Designing a nanobody against a dinitrogenase iron-molybdenum cofactor biosynthesis protein

Target, a bacterial dinitrogenase iron-molybdenum cofactor biosynthesis protein: MKICITSQGNNLDSEIDPRFGRCKYFIFVDKDGLEFEAIQNPNVEARGGAGIQSGQLVAGREVEAVLTGNVGPNAFETLKAANIDVITGLSGTVKEAIARYKKGEFEVTQGPSVSSKFGLPS

Starting nanobody, numbered sequentially along the chain: QVQLQESGGGLVQAGGSLRLSCAVSGSIEDIIEVDWYRQAPGKQRELVASLIIGLPAEYADSVKGRFTITRDNAKNTVYLQMNSLKPEDTAVYYCHAYVVLSIRRGRLGEYWGQGTQVTVSS

Predicted complex (target, then binder):
């Protein structure tokens, strides 16, 4: 199984993108290092529904977890419906996120990090 | 090829100290996690100390305050300082590392050393 990390670039030294729906890249990787793929997010400039569209994109790629800074309610519900764990509050580099995930140094988010009445998720 | 070589084990009286070393050799671009595990006869291997980039060192409760993990980046060497040793610390100690083989290609590797025996007499 793979994990998905939202990233500002396409390699292991890249910084985590704090936004889920409009991140620059999705990085898909297994923790054993056998597979690594970075894709540019087609939804970065979506006029609306970026959280849902990015959630559907990630759900279609057989991931067990998403590692990101923040997630909004629509993205969270999309990922939850696909049985994908959501890990928020991450910063630093892609390789640091992989290490934290492998070690279990995280908490799975039980709900969205922002509510719809205060703004849109990033 | 990547290799981990432990050293510094031996026989010591209870209350004594030992310093274990783990030298990492071969073509690597970074070390993202180094751990010390131990395995006593008839028991499962257990994590003793862990050093992950971007996080503080972590220790098993049984060794907290007595053991210290450190890293010398210039030598690609990791140490485990073991103070106030007890007979229950007797075990084979293994170094484990999670490394970056290629940042650009996203290649990771996981390696174990062969182990070094620590024997604490009462």
């Amino acid at each position: 199984m793979k994990i998905c990390i939202t990233s500002q670039g396409n390699n292991l030294d890249s910084e985590i993108d704090p936004r889920f729906g409009r991140c620059k890249y999705f990085i898909f990787v297994d923790k054993d290092g056998l597979e690594f793929e970075a894709i540019q997010n087609p939804n970065v400039e979506a006029r609306g529904g970026a959280g849902i569209q990015s959630g559907q994109l990630v759900a279609g790629r057989e991931v067990e977890a998403v590692l990101t800074g923040n997630v909004g309610p629509n993205a969270f519900e999309t990922l939850k419906a696909a049985n994908i764990d959501v890990i928020t509050g991450l910063s630093g580099t892609v390789k640091e996120a992989i290490a934290r995930y492998k070690k279990g140094e995280f908490e799975v988010t039980q709900g969205p990090s922002v509510s719809s009445k205060f703004g849109l998720p990033s | 090829q990547v290799q981990l070589q432990e050293s510094g084990g031996g026989l010591v009286q209870a209350g004594g100290s030992l310093r274990l070393s783990c030298a990492v050799s071969g073509s690597i671009e970074d070390i993202i996690e180094v751990d010390w595990y131990r395995q006593a006869p008839g028991k499962q291997r257990e994590l003793v100390a862990s050093l992950i980039i971007g996080l503080p060192a972590e220790y098993a409760d049984s060794v907290k305050g007595r053991f210290t993990i450190t890293r010398d980046n210039a030598k690609n060497t990791v140490y485990l300082q073991m103070n106030s040793l007890k007979p229950e610390d007797t075990a084979v100690y293994y170094c484990h590392a999670y490394v970056v083989l290629s940042i650009r290609r996203g290649r990771l590797g996981e390696y174990w050393g062969q182990g070094t025996q620590v024997t604490v007499s009462s």

All structures, and all verdicts on whether binding rises, falls or holds, are computed rather than measured.

Q: Would the nanobody with R105→K and R107→M be a stronger or a weaker candidate for binding?

A: Much weaker, the prediction says. In CDR3, R105 only grazes target F36, and R107 target L12 and G33, yet the variant has no reliable pose. Such light contacts do not explain the loss.

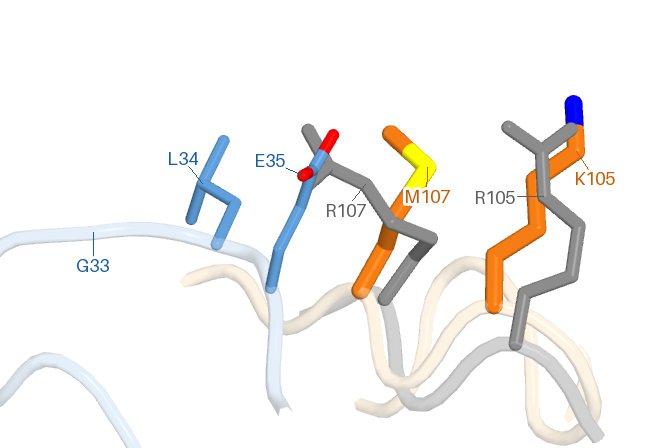
R105→K and R107→M near target G33, L34 and E35, with old side chains gray, new ones orange and target residues blue. Dashes in these pictures mark polar contacts in a single prediction; the text follows the consensus of the predictions, so the two can differ.

Q: Would I53→T with G106→V tighten or loosen the grip?

A: Loosen it greatly, as modelled. I53 in CDR2 rests against target K95 and E96, while G106 in CDR3 brushes target L12, G33 and F36. No convincing placement survives. Valine may crowd the spot glycine occupies, though either mutation could be responsible.

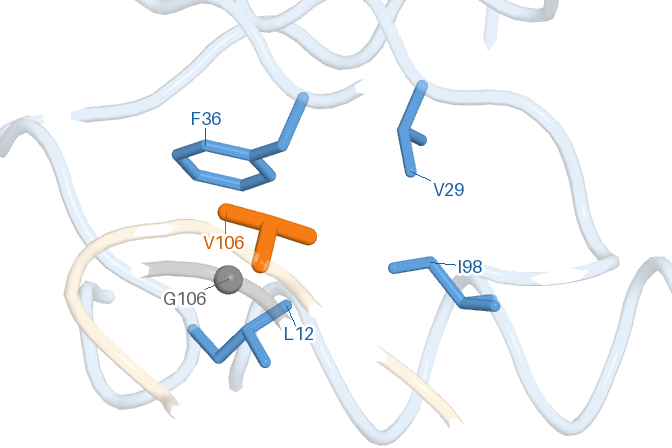
G106→V laid onto the earlier pose, near target L12, V29, F36 and I98.

Q: Would you keep or drop a design with Y98→G and G106→F?

A: Drop it; predicted binding suffers badly. Y98 in CDR3 hydrogen-bonds to the backbone of target K31 and leans on target I98 and K102. Glycine removes that side chain, phenylalanine adds bulk at 106, and the pose becomes uncertain.

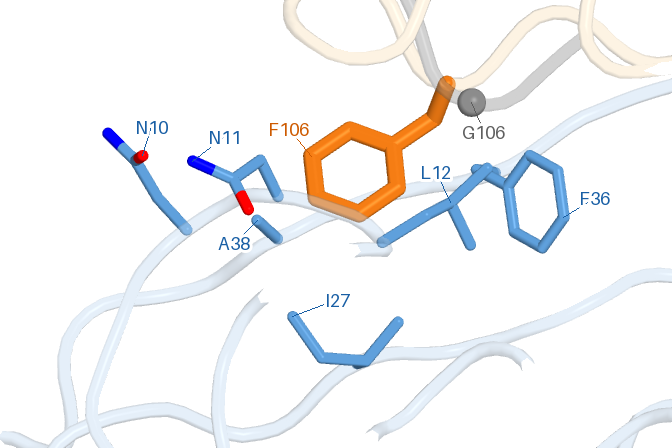
G106→F near target L12, I27, F36 and A38.

Q: Suppose someone swapped in D35→L and Y98→L. Would that be an upgrade?

A: Yes, a predicted upgrade, and both mutations carry forward. Position 35 in CDR1 gives up its salt bridge to target K103 and makes no lasting contact. L98 loses tyrosine's hydrogen bond but still meets target K102. Leucine may suit that lysine's hydrocarbon stem, but the shrinking contacts do not explain the gain.

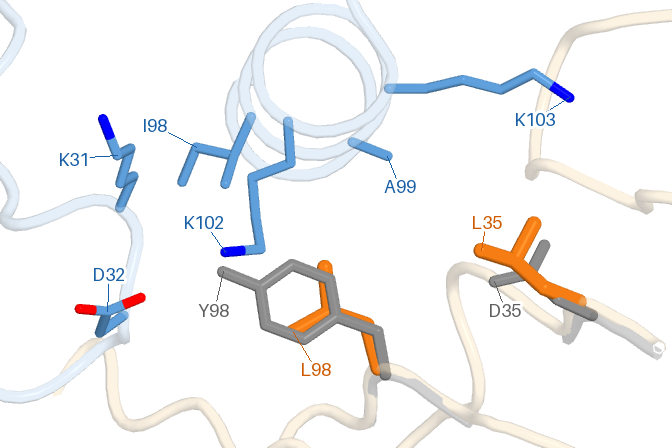
D35→L and Y98→L near target K31, I98, K102 and K103.

Q: Would L35→D with I53→D make a stronger or a weaker candidate?

A: Stronger, by prediction, making this the best design so far. The restored D35 has no stable contact. D53 trades nonpolar contact for a salt bridge to target K95, a plausible source of the gain despite the like charge of target D13 nearby.

The pose also shifts. Nanobody I31 gains a backbone hydrogen bond to target K95, I32 reaches target L12, and D30 nears target D13. Nanobody I52 leaves target K103, and L55 leaves target R100 and E105.

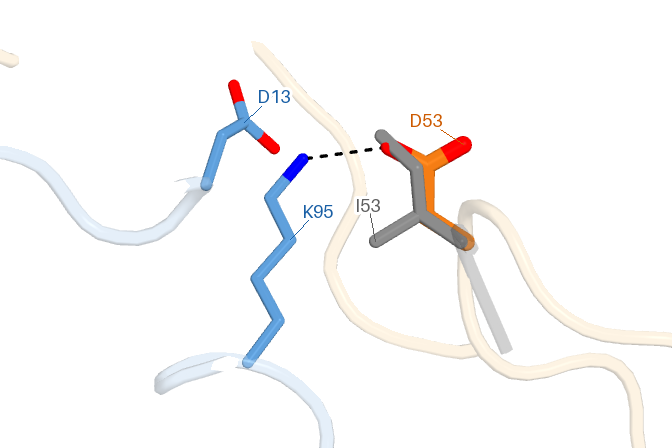
I53→D near target D13 and K95, with the old binder laid onto the new pose.

Q: Would L55→I with G109→R tighten or loosen the grip?

A: The model has it loosening sharply against the best design so far. L55 in CDR2 lies against target E96, and G109 in CDR3 skims target L34. The variant finds no dependable pose. Isoleucine's branching or arginine's bulk might interfere, but the two cannot be separated.

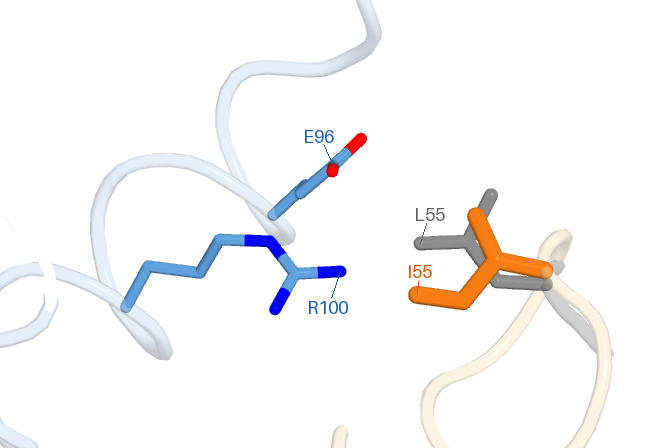
L55→I laid onto the earlier pose, near target E96 and R100.

Q: Would you keep or drop R107→L with L108→Q?

A: Drop it; computed binding falls steeply. In the current pose, R107 forms a salt bridge with target E35. L108 pairs backbone to backbone with target L34 and nestles against target L34 and F36. Removing the charge and making the greasy side chain polar probably undermines this hold on the target's strand, and no clear pose remains.

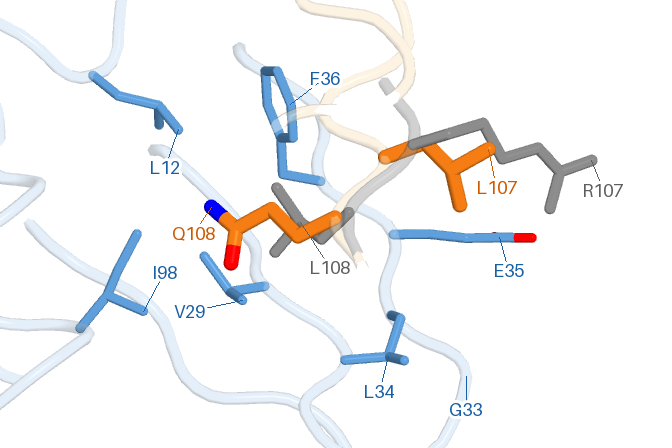
R107→L and L108→Q laid onto the earlier pose, near target L34, E35 and F36.

Q: Suppose someone swapped in I31→L and E110→D. Would that be an upgrade?

A: No, a large predicted downgrade. D110 in CDR3 preserves glutamate's contact with target L34 and its salt bridge to target K102. L31 in CDR1, however, loses the backbone hydrogen bond to target K95, and nanobody I52 parts from target R100. Those losses may matter more, though neither mutation is tested alone.

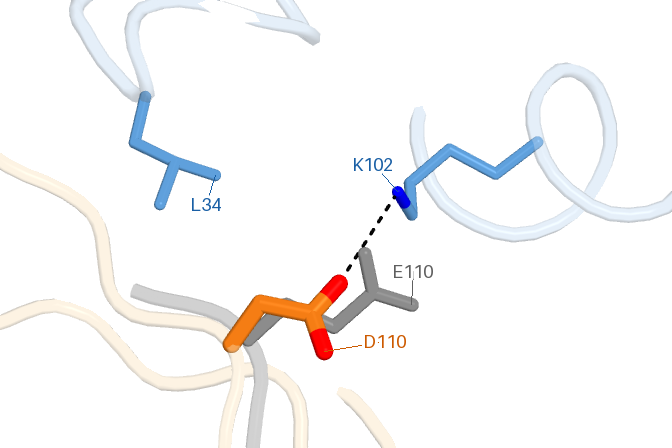
E110→D beside target L34 and K102.

Q: Would L55→R with G106→R make a stronger or a weaker candidate?

A: Far weaker, the calculation suggests. R106 keeps glycine's backbone hydrogen bond to target F36, presses on that residue and adds a salt bridge to target E37. R55 still touches target E96 but also meets the like charge of target R100. Nanobody D35 regains target K103, while I31, I32 and I52 lose their contacts with target K95, L12 and R100, respectively. The new salt bridges apparently cannot offset the disruption.

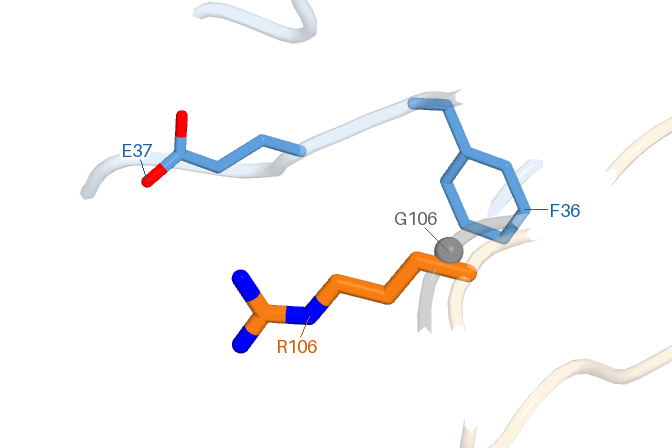
G106→R beside target F36 and E37.

Q: Would R107→H alone tighten or loosen the grip?

A: Loosen it, as computed. Histidine still touches target E35 but, being shorter and mostly neutral, forms no salt bridge. Nanobody I32 also loses target L12, and I52 and E58 lose target R100, although D35 pairs with target K103. Arginine's charge and reach seem to help steady the whole interface.

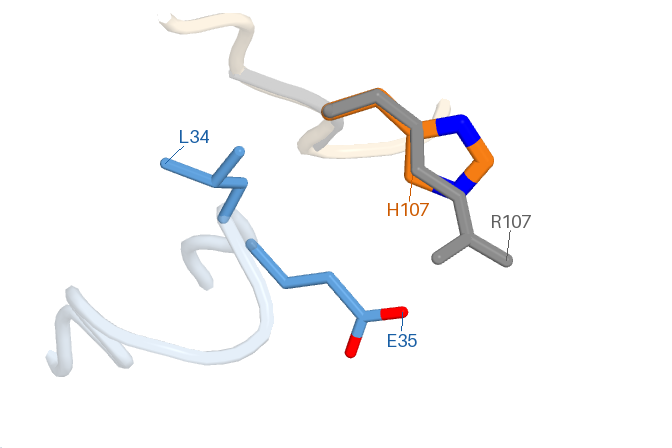
R107→H beside target L34 and E35.

Q: Would you keep or drop D30→L with S102→A?

A: Drop it; modelled binding is much poorer, with no trustworthy pose. D30 in CDR1 forms a salt bridge with target K95, whereas S102 in CDR3 hardly reaches target F36. Losing the bridge is the likelier cause, even though leucine removes a like charge near target D13.

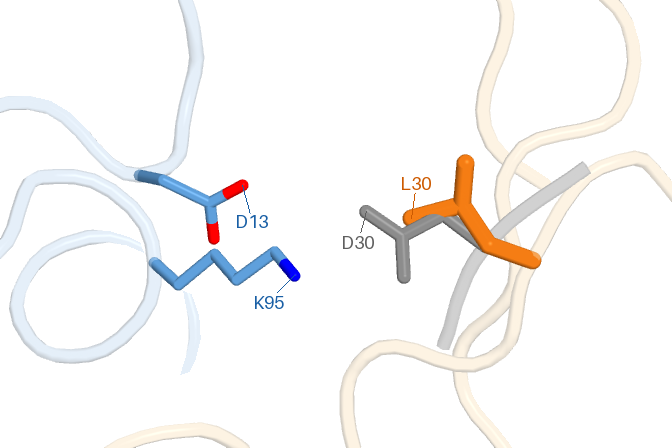
D30→L laid onto the earlier pose, near target D13 and K95.

Q: Suppose someone swapped in L55→K. Would that be an upgrade?

A: Yes, the prediction improves, and this becomes the best design so far. Lysine keeps leucine's contact with target E96 and adds a salt bridge to it, which probably explains the gain. Positive charge alone may not suffice, since the earlier arginine met target R100 and made no such bridge.

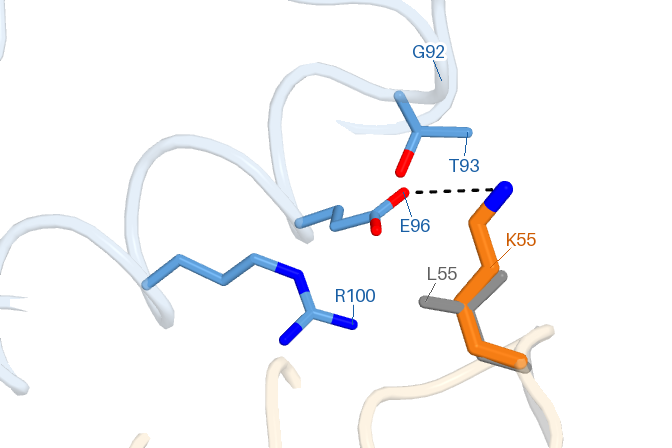
L55→K near target G92, T93, E96 and R100.

Q: Would I52→L with E58→W make a stronger or a weaker candidate?

A: Much weaker, as predicted. In CDR2, I52 sits against target E96, A99 and R100, but leucine retains only E96. W58 forfeits glutamate's salt bridge to target R100 without a lasting replacement. Nanobody I31 and S50 lose their hydrogen bonds to target K95 and K103, while D35 gains a bridge to the latter. The hold on the target's helix appears to slip.

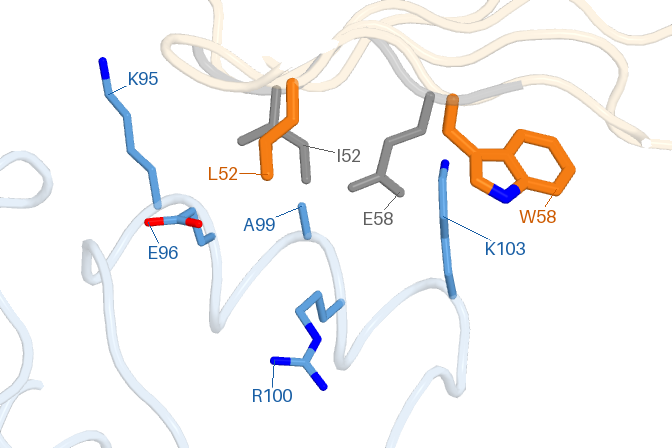
I52→L and E58→W near target E96, A99, R100 and K103.

Q: Would I31→W tighten or loosen the grip?

A: Tighten it, in the model, so the mutation carries forward. W31 keeps the backbone hydrogen bond to target K95 that the leucine design lost. Its ring adds no target contact, so the contacts leave the improvement unexplained.

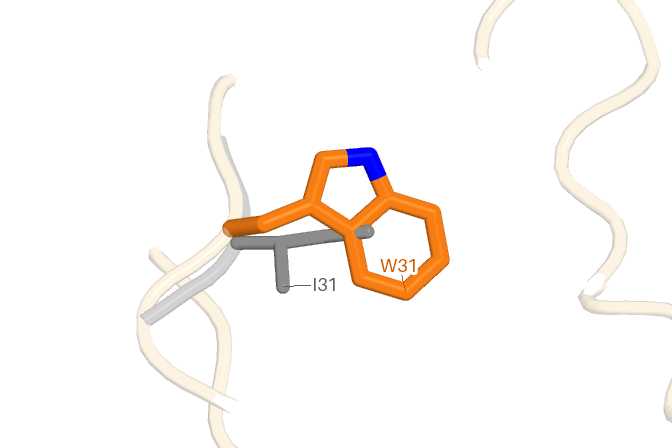
I31→W, with no target residue close enough to be drawn.

Q: Would you keep or drop G106→V with L108→F?

A: Drop it; expected binding declines greatly, and the pose is unresolved. G106 and L108 make backbone hydrogen bonds to target F36 and L34, and larger side chains may disturb this pairing. Every design replacing G106 fares badly, though always with a second mutation present.

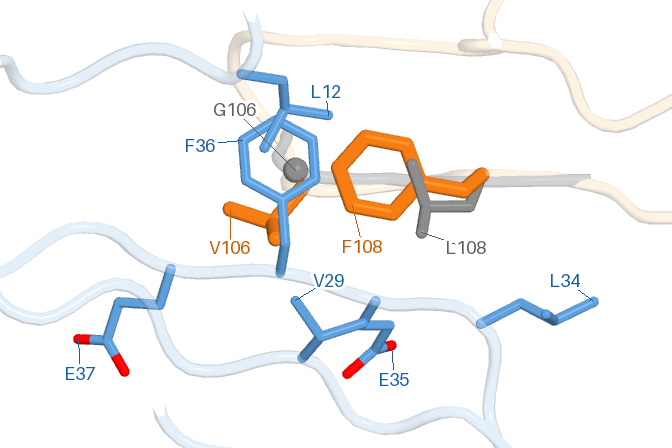
G106→V and L108→F laid onto the earlier pose, near target L34, E35 and F36.

The best design overall carries I31→W, I53→D, L55→K and Y98→L. It is predicted to bind far better than the start, with a confidently modelled interface.

Final nanobody: QVQLQESGGGLVQAGGSLRLSCAVSGSIEDWIEVDWYRQAPGKQRELVASLIDGKPAEYADSVKGRFTITRDNAKNTVYLQMNSLKPEDTAVYYCHALVVLSIRRGRLGEYWGQGTQVTVSS

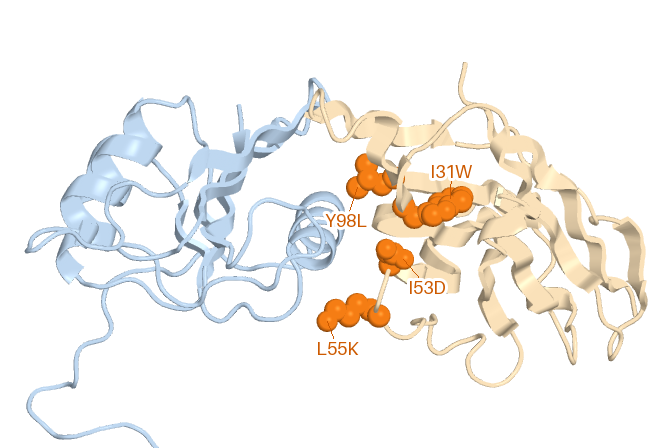
The final complex, with the target pale blue, the nanobody pale orange and side chains that differ from the start as orange spheres.

The predictions favor matching the charges along the target's helix. That means acidic nanobody residues at 30 and 53 for target K95, at 58 for target R100, at 110 for target K102 and at 33 for target K103, with lysine at 55 for target E96. Nanobody I52 and L98 supply nonpolar contact, S50 a hydrogen bond, and W31 a backbone bond. Along the target's strand, they favor nanobody G106 and L108 for backbone pairing, with arginine at 107 facing target E35.

They disfavor losing that arginine and, less certainly because the mutations come in pairs, enlarging 106, replacing L108, removing the acids at 30 or 58, or crowding target R100 with positive charge. An added salt bridge is unlikely to help if established contacts slip as it forms.